The binder, a nanobody, covers a mostly helical surface on its target, a universal stress protein from Sphingobacterium (possibly a single domain of it). Every structure here is computed, and every statement about binding rests on a calculation rather than a measurement.

Target: MAKATRVLIPSDFTIDSLFFVIESIEQSKAEQLDVILVYGNRSSTSISELLGITLEDQLHDLQSEDFLKACQMICHRYESRKLTIYADILGADNPNYLQHYLKGARIDEVKIPADYQFEKRTRHFFDVAQALLHLKSRAKHIPIVERAGISKTGSNVLADLFFNKKWYVNY

Starting nanobody: EVQLVESGGGLVQAGESLRLSCAASGSITFLQHSGWYRQPPGKQREGVAAINFNDATSYAESVKGRFAISKANAKNTVYLQMNSLRPEDTAVYYCKVVVFSREYWGQGTQVTVSS

Here is the predicted structure of the unmutated complex.
Amino acid sequence: MAKATRVLIPSDFTIDSLFFVIESIEQSKAEQLDVILVYGNRSSTSISELLGITLEDQLHDLQSEDFLKACQMICHRYESRKLTIYADILGADNPNYLQHYLKGARIDEVKIPADYQFEKRTRHFFDVAQALLHLKSRAKHIPIVERAGISKTGSNVLADLFFNKKWYVNY
Amino acid sequence: EVQLVESGGGLVQAGESLRLSCAASGSITFLQHSGWYRQPPGKQREGVAAINFNDATSYAESVKGRFAISKANAKNTVYLQMNSLRPEDTAVYYCKVVVFSREYWGQGTQVTVSS
């Protein structure tokens, strides 16, 4: 029985970062894909933040309307793959946290863009890619794969989605 | 999908104790944040206690030293031990958990403390 393959990708939730998502989809052989995009933002110990008062709002604020529309267009382009794109915030960078997250979210594979400079968009930002690479020797059951950052395929698809004059005019 | 089942509320006398439980069900076993809120009669909902995955805790000033939050990760359950209860602790108590950066709320359990 075919199940959706769950792929976790570190992200800064920028439109430019989506080239790697597109490349990851194109290179995947899975019939059904769930892509989980994660941004690193350390949780504070204040009661407001420990109660998680704004976590859902923080996630929403990090995802611009244009970013969300780009994700929707990517899902439409790959609808034959039953593609779903999720977004999440990781609250800690220690190995125990990350291992439990990967297990709890049922992640099958981690794909990391090499040489990509993540945009720091919050005060407590941390580099999820570096944290996951440090985990690699401990996470024997989940492949953590680093791939080249920029490719013509992903960049070309992304440009076509956003710079087609017909689409932009109707936007 | 996460569903929350709260229990442990009721009617008690001032100075007594209650223990609230909140069991999270579902296939996800990672709770990023968990906490308790309460809504006193005629007032806005307010935060009471919180705990994160790393066992860092925080409390509202009005309950420090009397209430203790804890969790059992293996059971996906969050607890609130409420000692030395006062009439002003009377409220509907709500459990909240955060899973996959999404908030889930219980339906609430009534706690009534008579003088």

Numbering runs sequentially along each chain. Every candidate alters the nanobody and is compared with the working design, the best so far.

## Candidate 1

What follows from Q to F at position 32 (CDR1) and F to R at position 100 (CDR3)?

Prediction: Affinity falls sharply, and no reliable pose emerges. Binder Q32 had hydrogen-bonded to target I89's backbone, while F100 lay against target I36, Y86, D88, Y101 and A105. A charge probably suits that largely nonpolar patch poorly, though either substitution could be responsible.

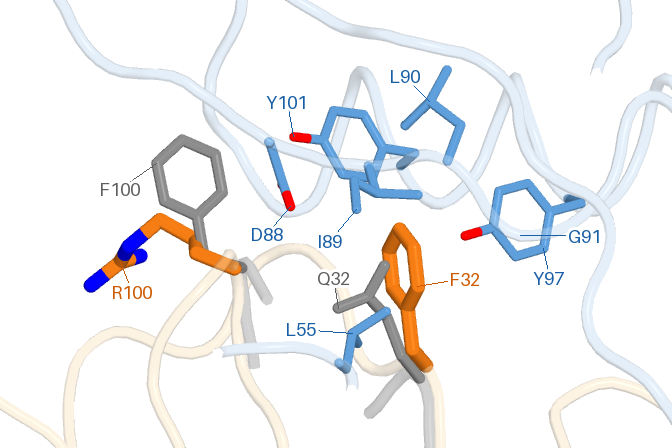
Substitutions at 32 and 100, overlaid on the earlier pose near target D88, I89 and Y101, with old side chains gray, new ones orange and target residues blue. The close-ups each come from a single predicted structure, whose polar contacts are dashed; the discussion ignores those that don't recur across predictions.

## Candidate 2

How do F to M at position 30 (CDR1) and K to F at position 96 (CDR3) fare?

Prediction: The calculation disfavors them, leaving the pose uncertain. Methionine may fit target Y97, H100 and Y101 less well than the original ring, and phenylalanine cannot make lysine's hydrogen bond to target L51's backbone.

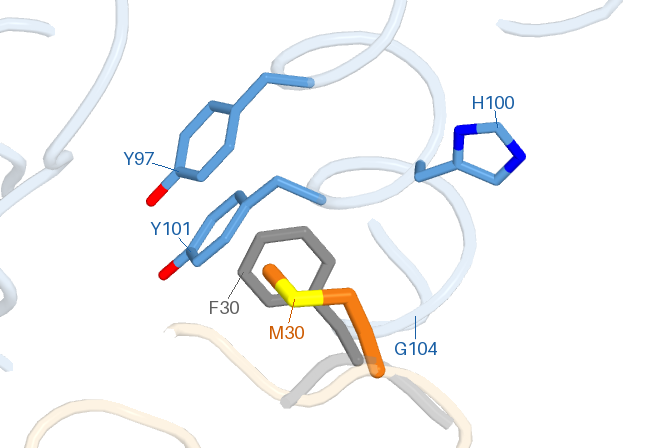
F to M at position 30, beside target Y97, H100 and Y101.

## Candidate 3

What about H to K at position 33 and S to L at position 34, both in CDR1?

Prediction: The pair is expected to destabilize the complex. Histidine had hydrogen-bonded to target L50's backbone, and serine grazed that residue. With no dependable new pose, the cause stays open.

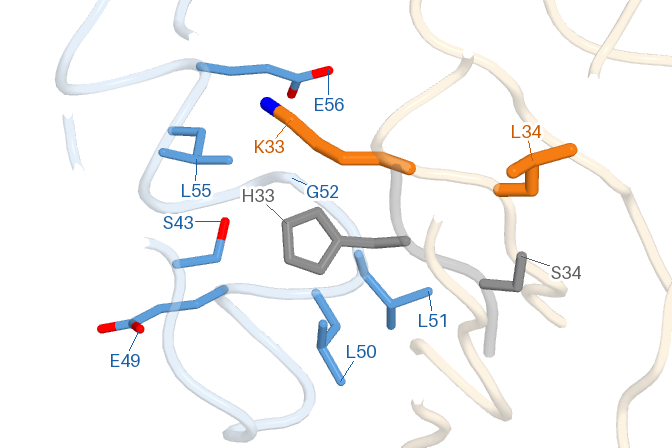
Substitutions at 33 and 34, near target E49, L50 and L51.

## Candidate 4

What comes of T to I at position 29 (CDR1) and Y to S at position 59 (CDR2)?

Prediction: Computed affinity falls, and the binder's placement becomes unclear. The original residues only brushed target G104 and I47, respectively, so contacts do not explain the loss.

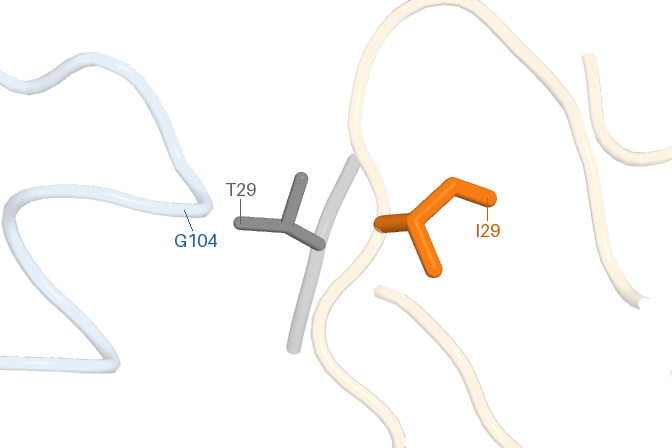
T to I at position 29, overlaid on the earlier pose near target G104.

## Candidate 5

How does the complex respond to Q to N at position 32 (CDR1) and A to E at position 56 (CDR2)?

Prediction: Affinity rises sharply, and this becomes the working design. The shorter amide hydrogen-bonds to target Y97 instead of I89's backbone, while the glutamate merely skims target T45. The pose shifts: binder T29 gains packing and a hydrogen bond at target G104, and F53 reaches target N96, although packing with target L50, L55 and D88 diminishes. Asparagine seems the likelier contributor, but is not tested alone.

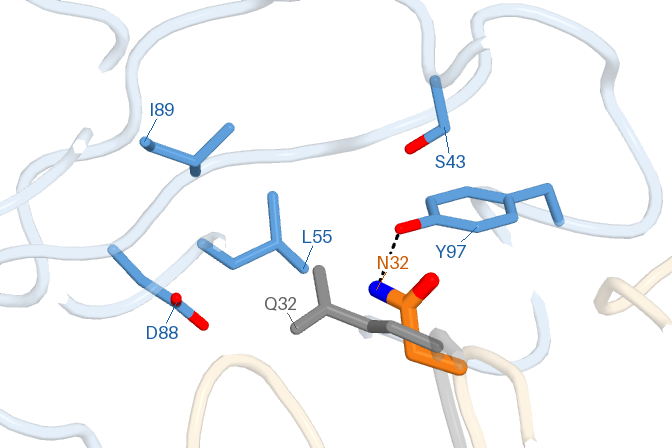
Q to N at position 32, near target I89 and Y97.

## Candidate 6

What happens with T to S at position 29 (CDR1) and S to G at position 58 (CDR2)?

Prediction: The calculation strongly disfavors them. Position 29 loses its hold on target G104, and position 58 its hydrogen bonds to the backbone of target T45 and I47. The binder shifts, pulling F30 and N32 off target Y97, which may be the greater cost.

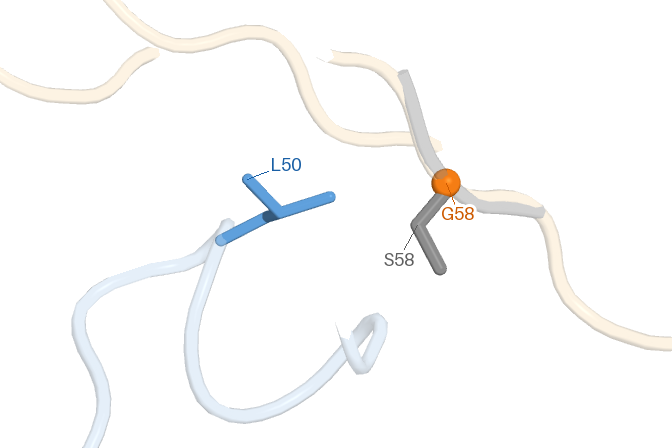
S to G at position 58 near target L50, with the old binder overlaid on the new pose.

## Candidate 7

Do V to T at position 98 and E to D at position 103, both in CDR3, matter?

Prediction: Affinity is essentially unchanged, and the working design stays. Threonine, like valine, only grazes target L55. Aspartate loses glutamate's packing against target T54, apparently at little cost.

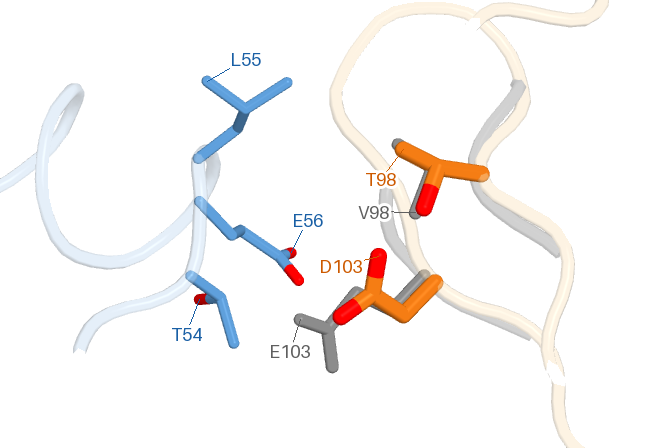
Substitutions at 98 and 103, near target T54, L55 and E56.

## Candidate 8

What results from F to Y at position 53 and Y to F at position 59, both in CDR2?

Prediction: Modelled affinity drops. The new tyrosine keeps target Y97, meets A92 and hydrogen-bonds to N94, but leaves N96 and H100. That bond may not repay the lost packing. Position 59 brushes target I47 either way.

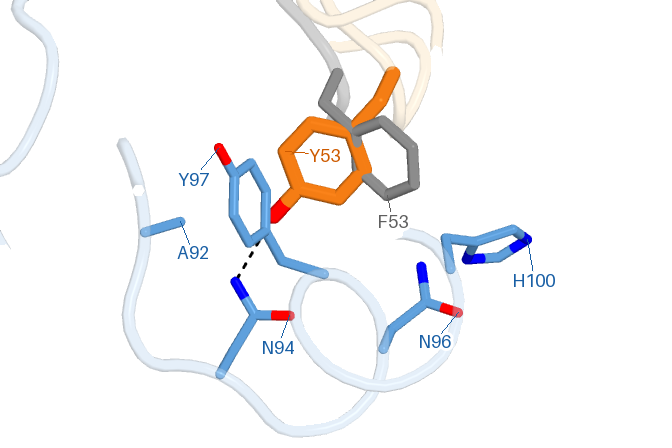
F to Y at position 53, among target A92, N94, N96, Y97 and H100.

## Candidate 9

How do S to G at position 101 and E to D at position 103, both in CDR3, fare?

Prediction: They are expected to destabilize the complex greatly. Glycine gives up serine's hydrogen bond to target D88 and packing against L55, while aspartate sits near the like charge of target E56. The pose shifts, taking binder F30 off target Y97 and H100. Since candidate 7 tolerates the aspartate, suspicion falls on glycine.

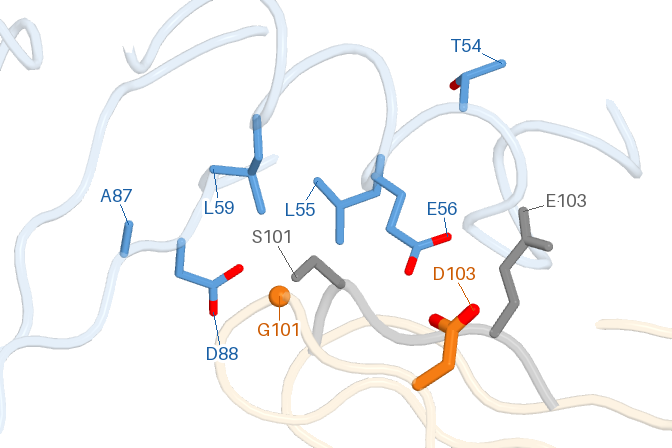
Substitutions at 101 and 103, near target L55, E56 and D88.

## Candidate 10

What about L to I at position 31 (CDR1) with E to D at position 103 (CDR3)?

Prediction: The calculation favors the pair, which enters the working design. Neither residue at 31 touches the target consistently. Aspartate keeps the packing against target T54 but lies near negatively charged target E56. These contacts do not explain the gain; isoleucine might help shape CDR1.

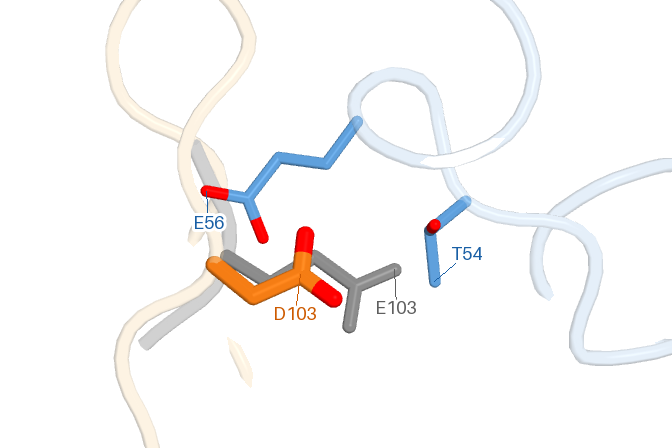
E to D at position 103, beside target T54 and E56.

## Candidate 11

What follows from S to G at position 58 (CDR2) and S to G at position 101 (CDR3)?

Prediction: Computed affinity falls steeply. The hydrogen bonds to target S46 and D88, respectively, disappear. As the binder moves, its T29 loses packing with target G104, and its H33 with target L55. Removing both hydroxyls plausibly loosens the fit.

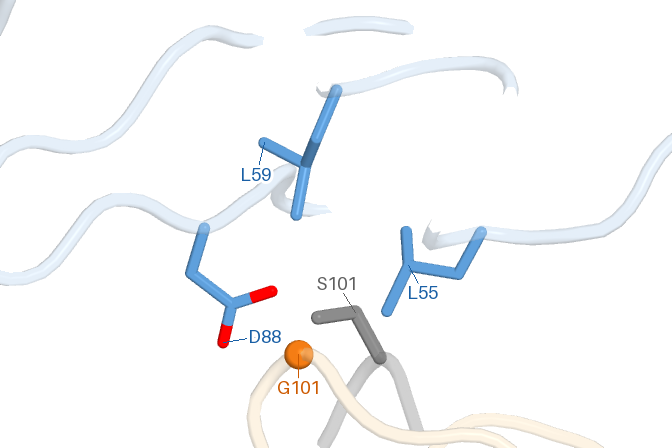
S to G at position 101, near target L55, L59 and D88.

## Candidate 12

What is the effect of T to A at position 29 (CDR1) and E to Y at position 56 (CDR2)?

Prediction: Stability is about the same, and neither substitution is kept. Alanine still rests against target G104, suggesting that threonine's hydrogen bond there is dispensable. Tyrosine finds no lasting contact, where glutamate only skimmed target S46.

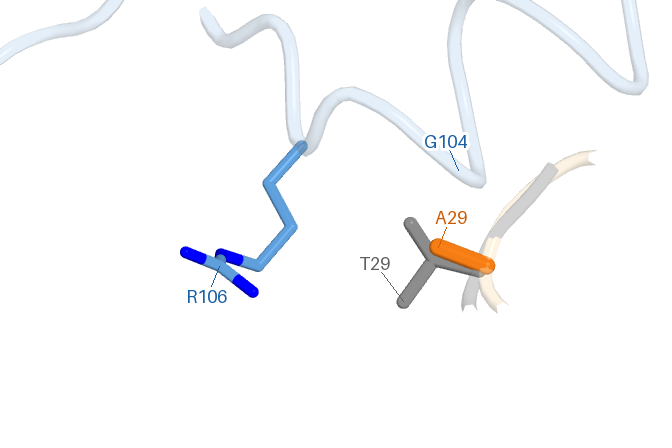
T to A at position 29, near target G104 and R106.

## Candidate 13

How do S to G at position 58 (CDR2) and V to R at position 99 (CDR3) compare?

Prediction: The calculation disfavors them. Glycine loses target S46. Arginine, replacing a valine with no stable contact, brushes target G104 while binder T29 loses its hold there, so the long side chain may intrude.

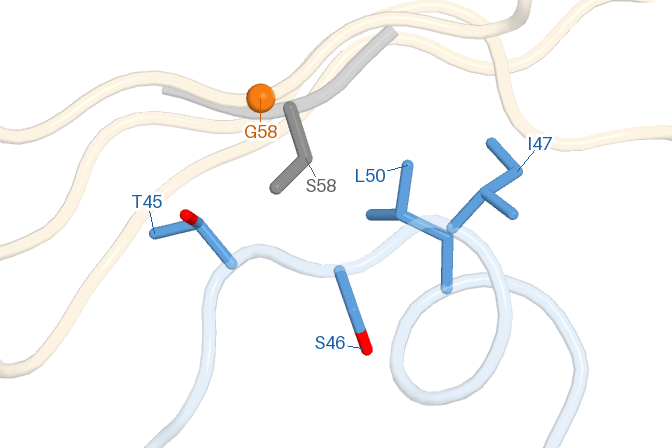
S to G at position 58, near target T45, S46 and I47.

## Candidate 14

What comes of F to I at position 30 (CDR1) and R to K at position 102 (CDR3)?

Prediction: Affinity drops sharply, with no trustworthy pose. Arginine had only grazed target E56, and lysine keeps its charge. Losing the ring that lay against target Y97, H100 and Y101 is the likelier cause.

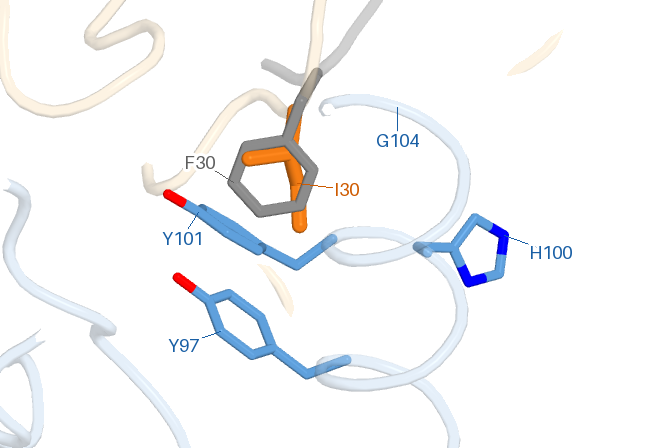
F to I at position 30, beside target Y97, H100 and Y101.

## Candidate 15

And F to I at position 30 (CDR1) with S to G at position 101 (CDR3)?

Prediction: The complex is greatly destabilized in the calculation, and its pose is unresolved. Both the ring facing target Y97, H100 and Y101 and the hydroxyl bonded to target D88 are gone; their costs cannot be separated.

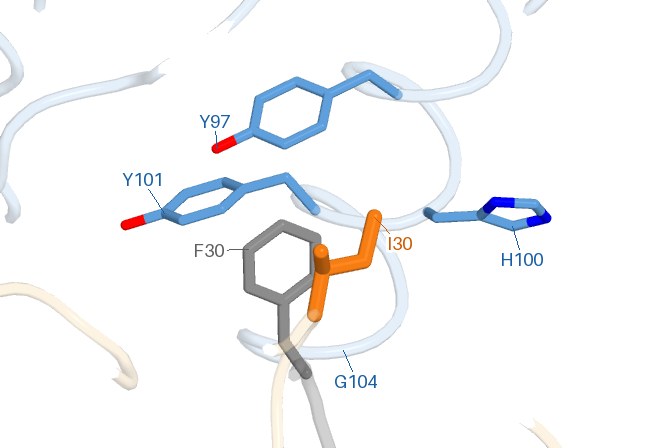
F to I at position 30, near target Y97, H100, Y101 and G104.

## Candidate 16

What happens with H to I at position 33 (CDR1) and S to G at position 58 (CDR2)?

Prediction: Affinity holds roughly level, so the working design stands. Isoleucine keeps target L55 but loses histidine's contact with T45 and hydrogen bond to E49, and glycine loses target S46. Serine 58 therefore seems dispensable here, unless isoleucine compensates.

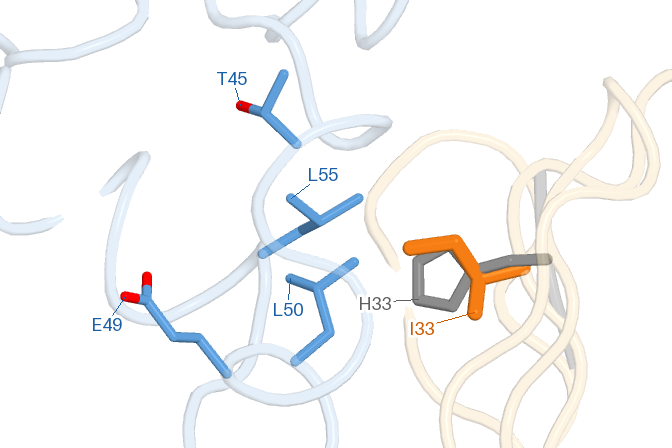
H to I at position 33, near target T45, E49 and L55.

## Candidate 17

How do S to E at position 58 and Y to W at position 59, both in CDR2, fare?

Prediction: Expected affinity falls. Glutamate trades the hydrogen bond to target S46 for packing against T45, and tryptophan brushes target I47 rather than L50. Bulk or charge may be responsible, since candidate 16 tolerates losing that bond.

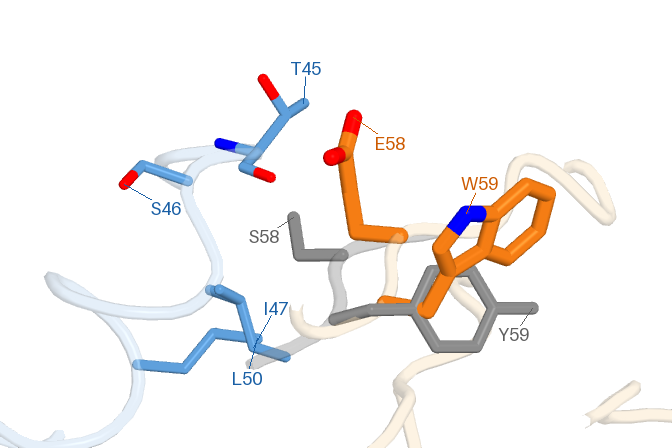
Substitutions at 58 and 59, near target T45, S46, I47 and L50.

## Candidate 18

What results from S to K at position 34 (CDR1) and S to A at position 101 (CDR3)?

Prediction: The calculation strongly disfavors them. Lysine grazes target L50 and L51, where serine had no regular contact. Alanine packs against target L55 and L59 but cannot hydrogen-bond to D88. The pose shifts, breaking binder N32's bond to target Y97. Either the missing hydroxyl or lysine's bulk could be responsible.

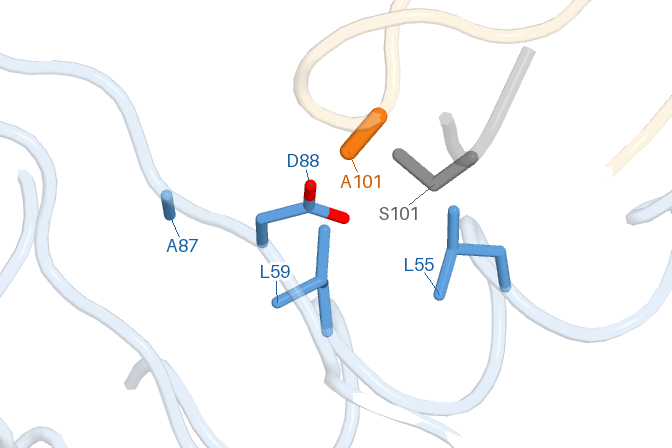
S to A at position 101, near target L55, L59 and D88.

## What the predictions favor

The best design overall is candidate 10, with a confidently modelled interface and much higher predicted affinity than the start. It carries L to I at position 31, Q to N at position 32, A to E at position 56 and E to D at position 103.

Final nanobody: EVQLVESGGGLVQAGESLRLSCAASGSITFINHSGWYRQPPGKQREGVAAINFNDETSYAESVKGRFAISKANAKNTVYLQMNSLRPEDTAVYYCKVVVFSRDYWGQGTQVTVSS

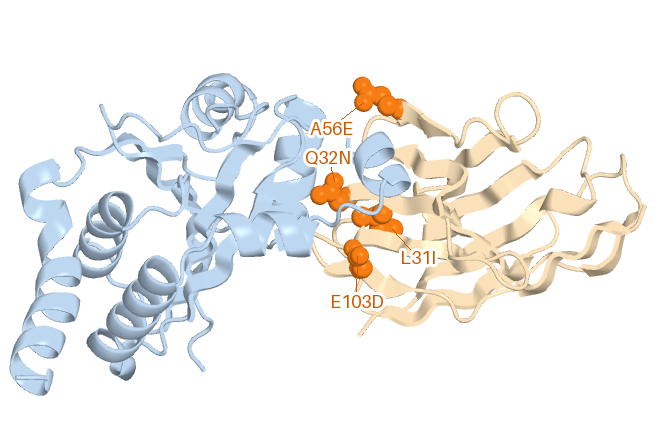
The final complex, with the target pale blue, the binder pale orange and side chains differing from the start as orange spheres.

Because substitutions come in pairs, single-position preferences are inferences. The predictions favor phenylalanines at binder positions 30, 53 and 100, covering target N96, Y97, H100, Y101, G104 and A105. They also favor short hydrogen-bonding side chains: asparagine at 32 for target Y97, and serine at 101 for target D88. Target E49 is met by binder H33, Y37 and a salt bridge from K96, although isoleucine can stand in at 33.

Positions 56, 98 and 103 appear more forgiving, while results at 29 and 58 vary with the accompanying substitution. The calculations argue against removing the ring at 30 or the hydroxyl at 101 and, more tentatively, against enlarging 34, replacing tyrosine at 59, or placing arginine at 99 or 100.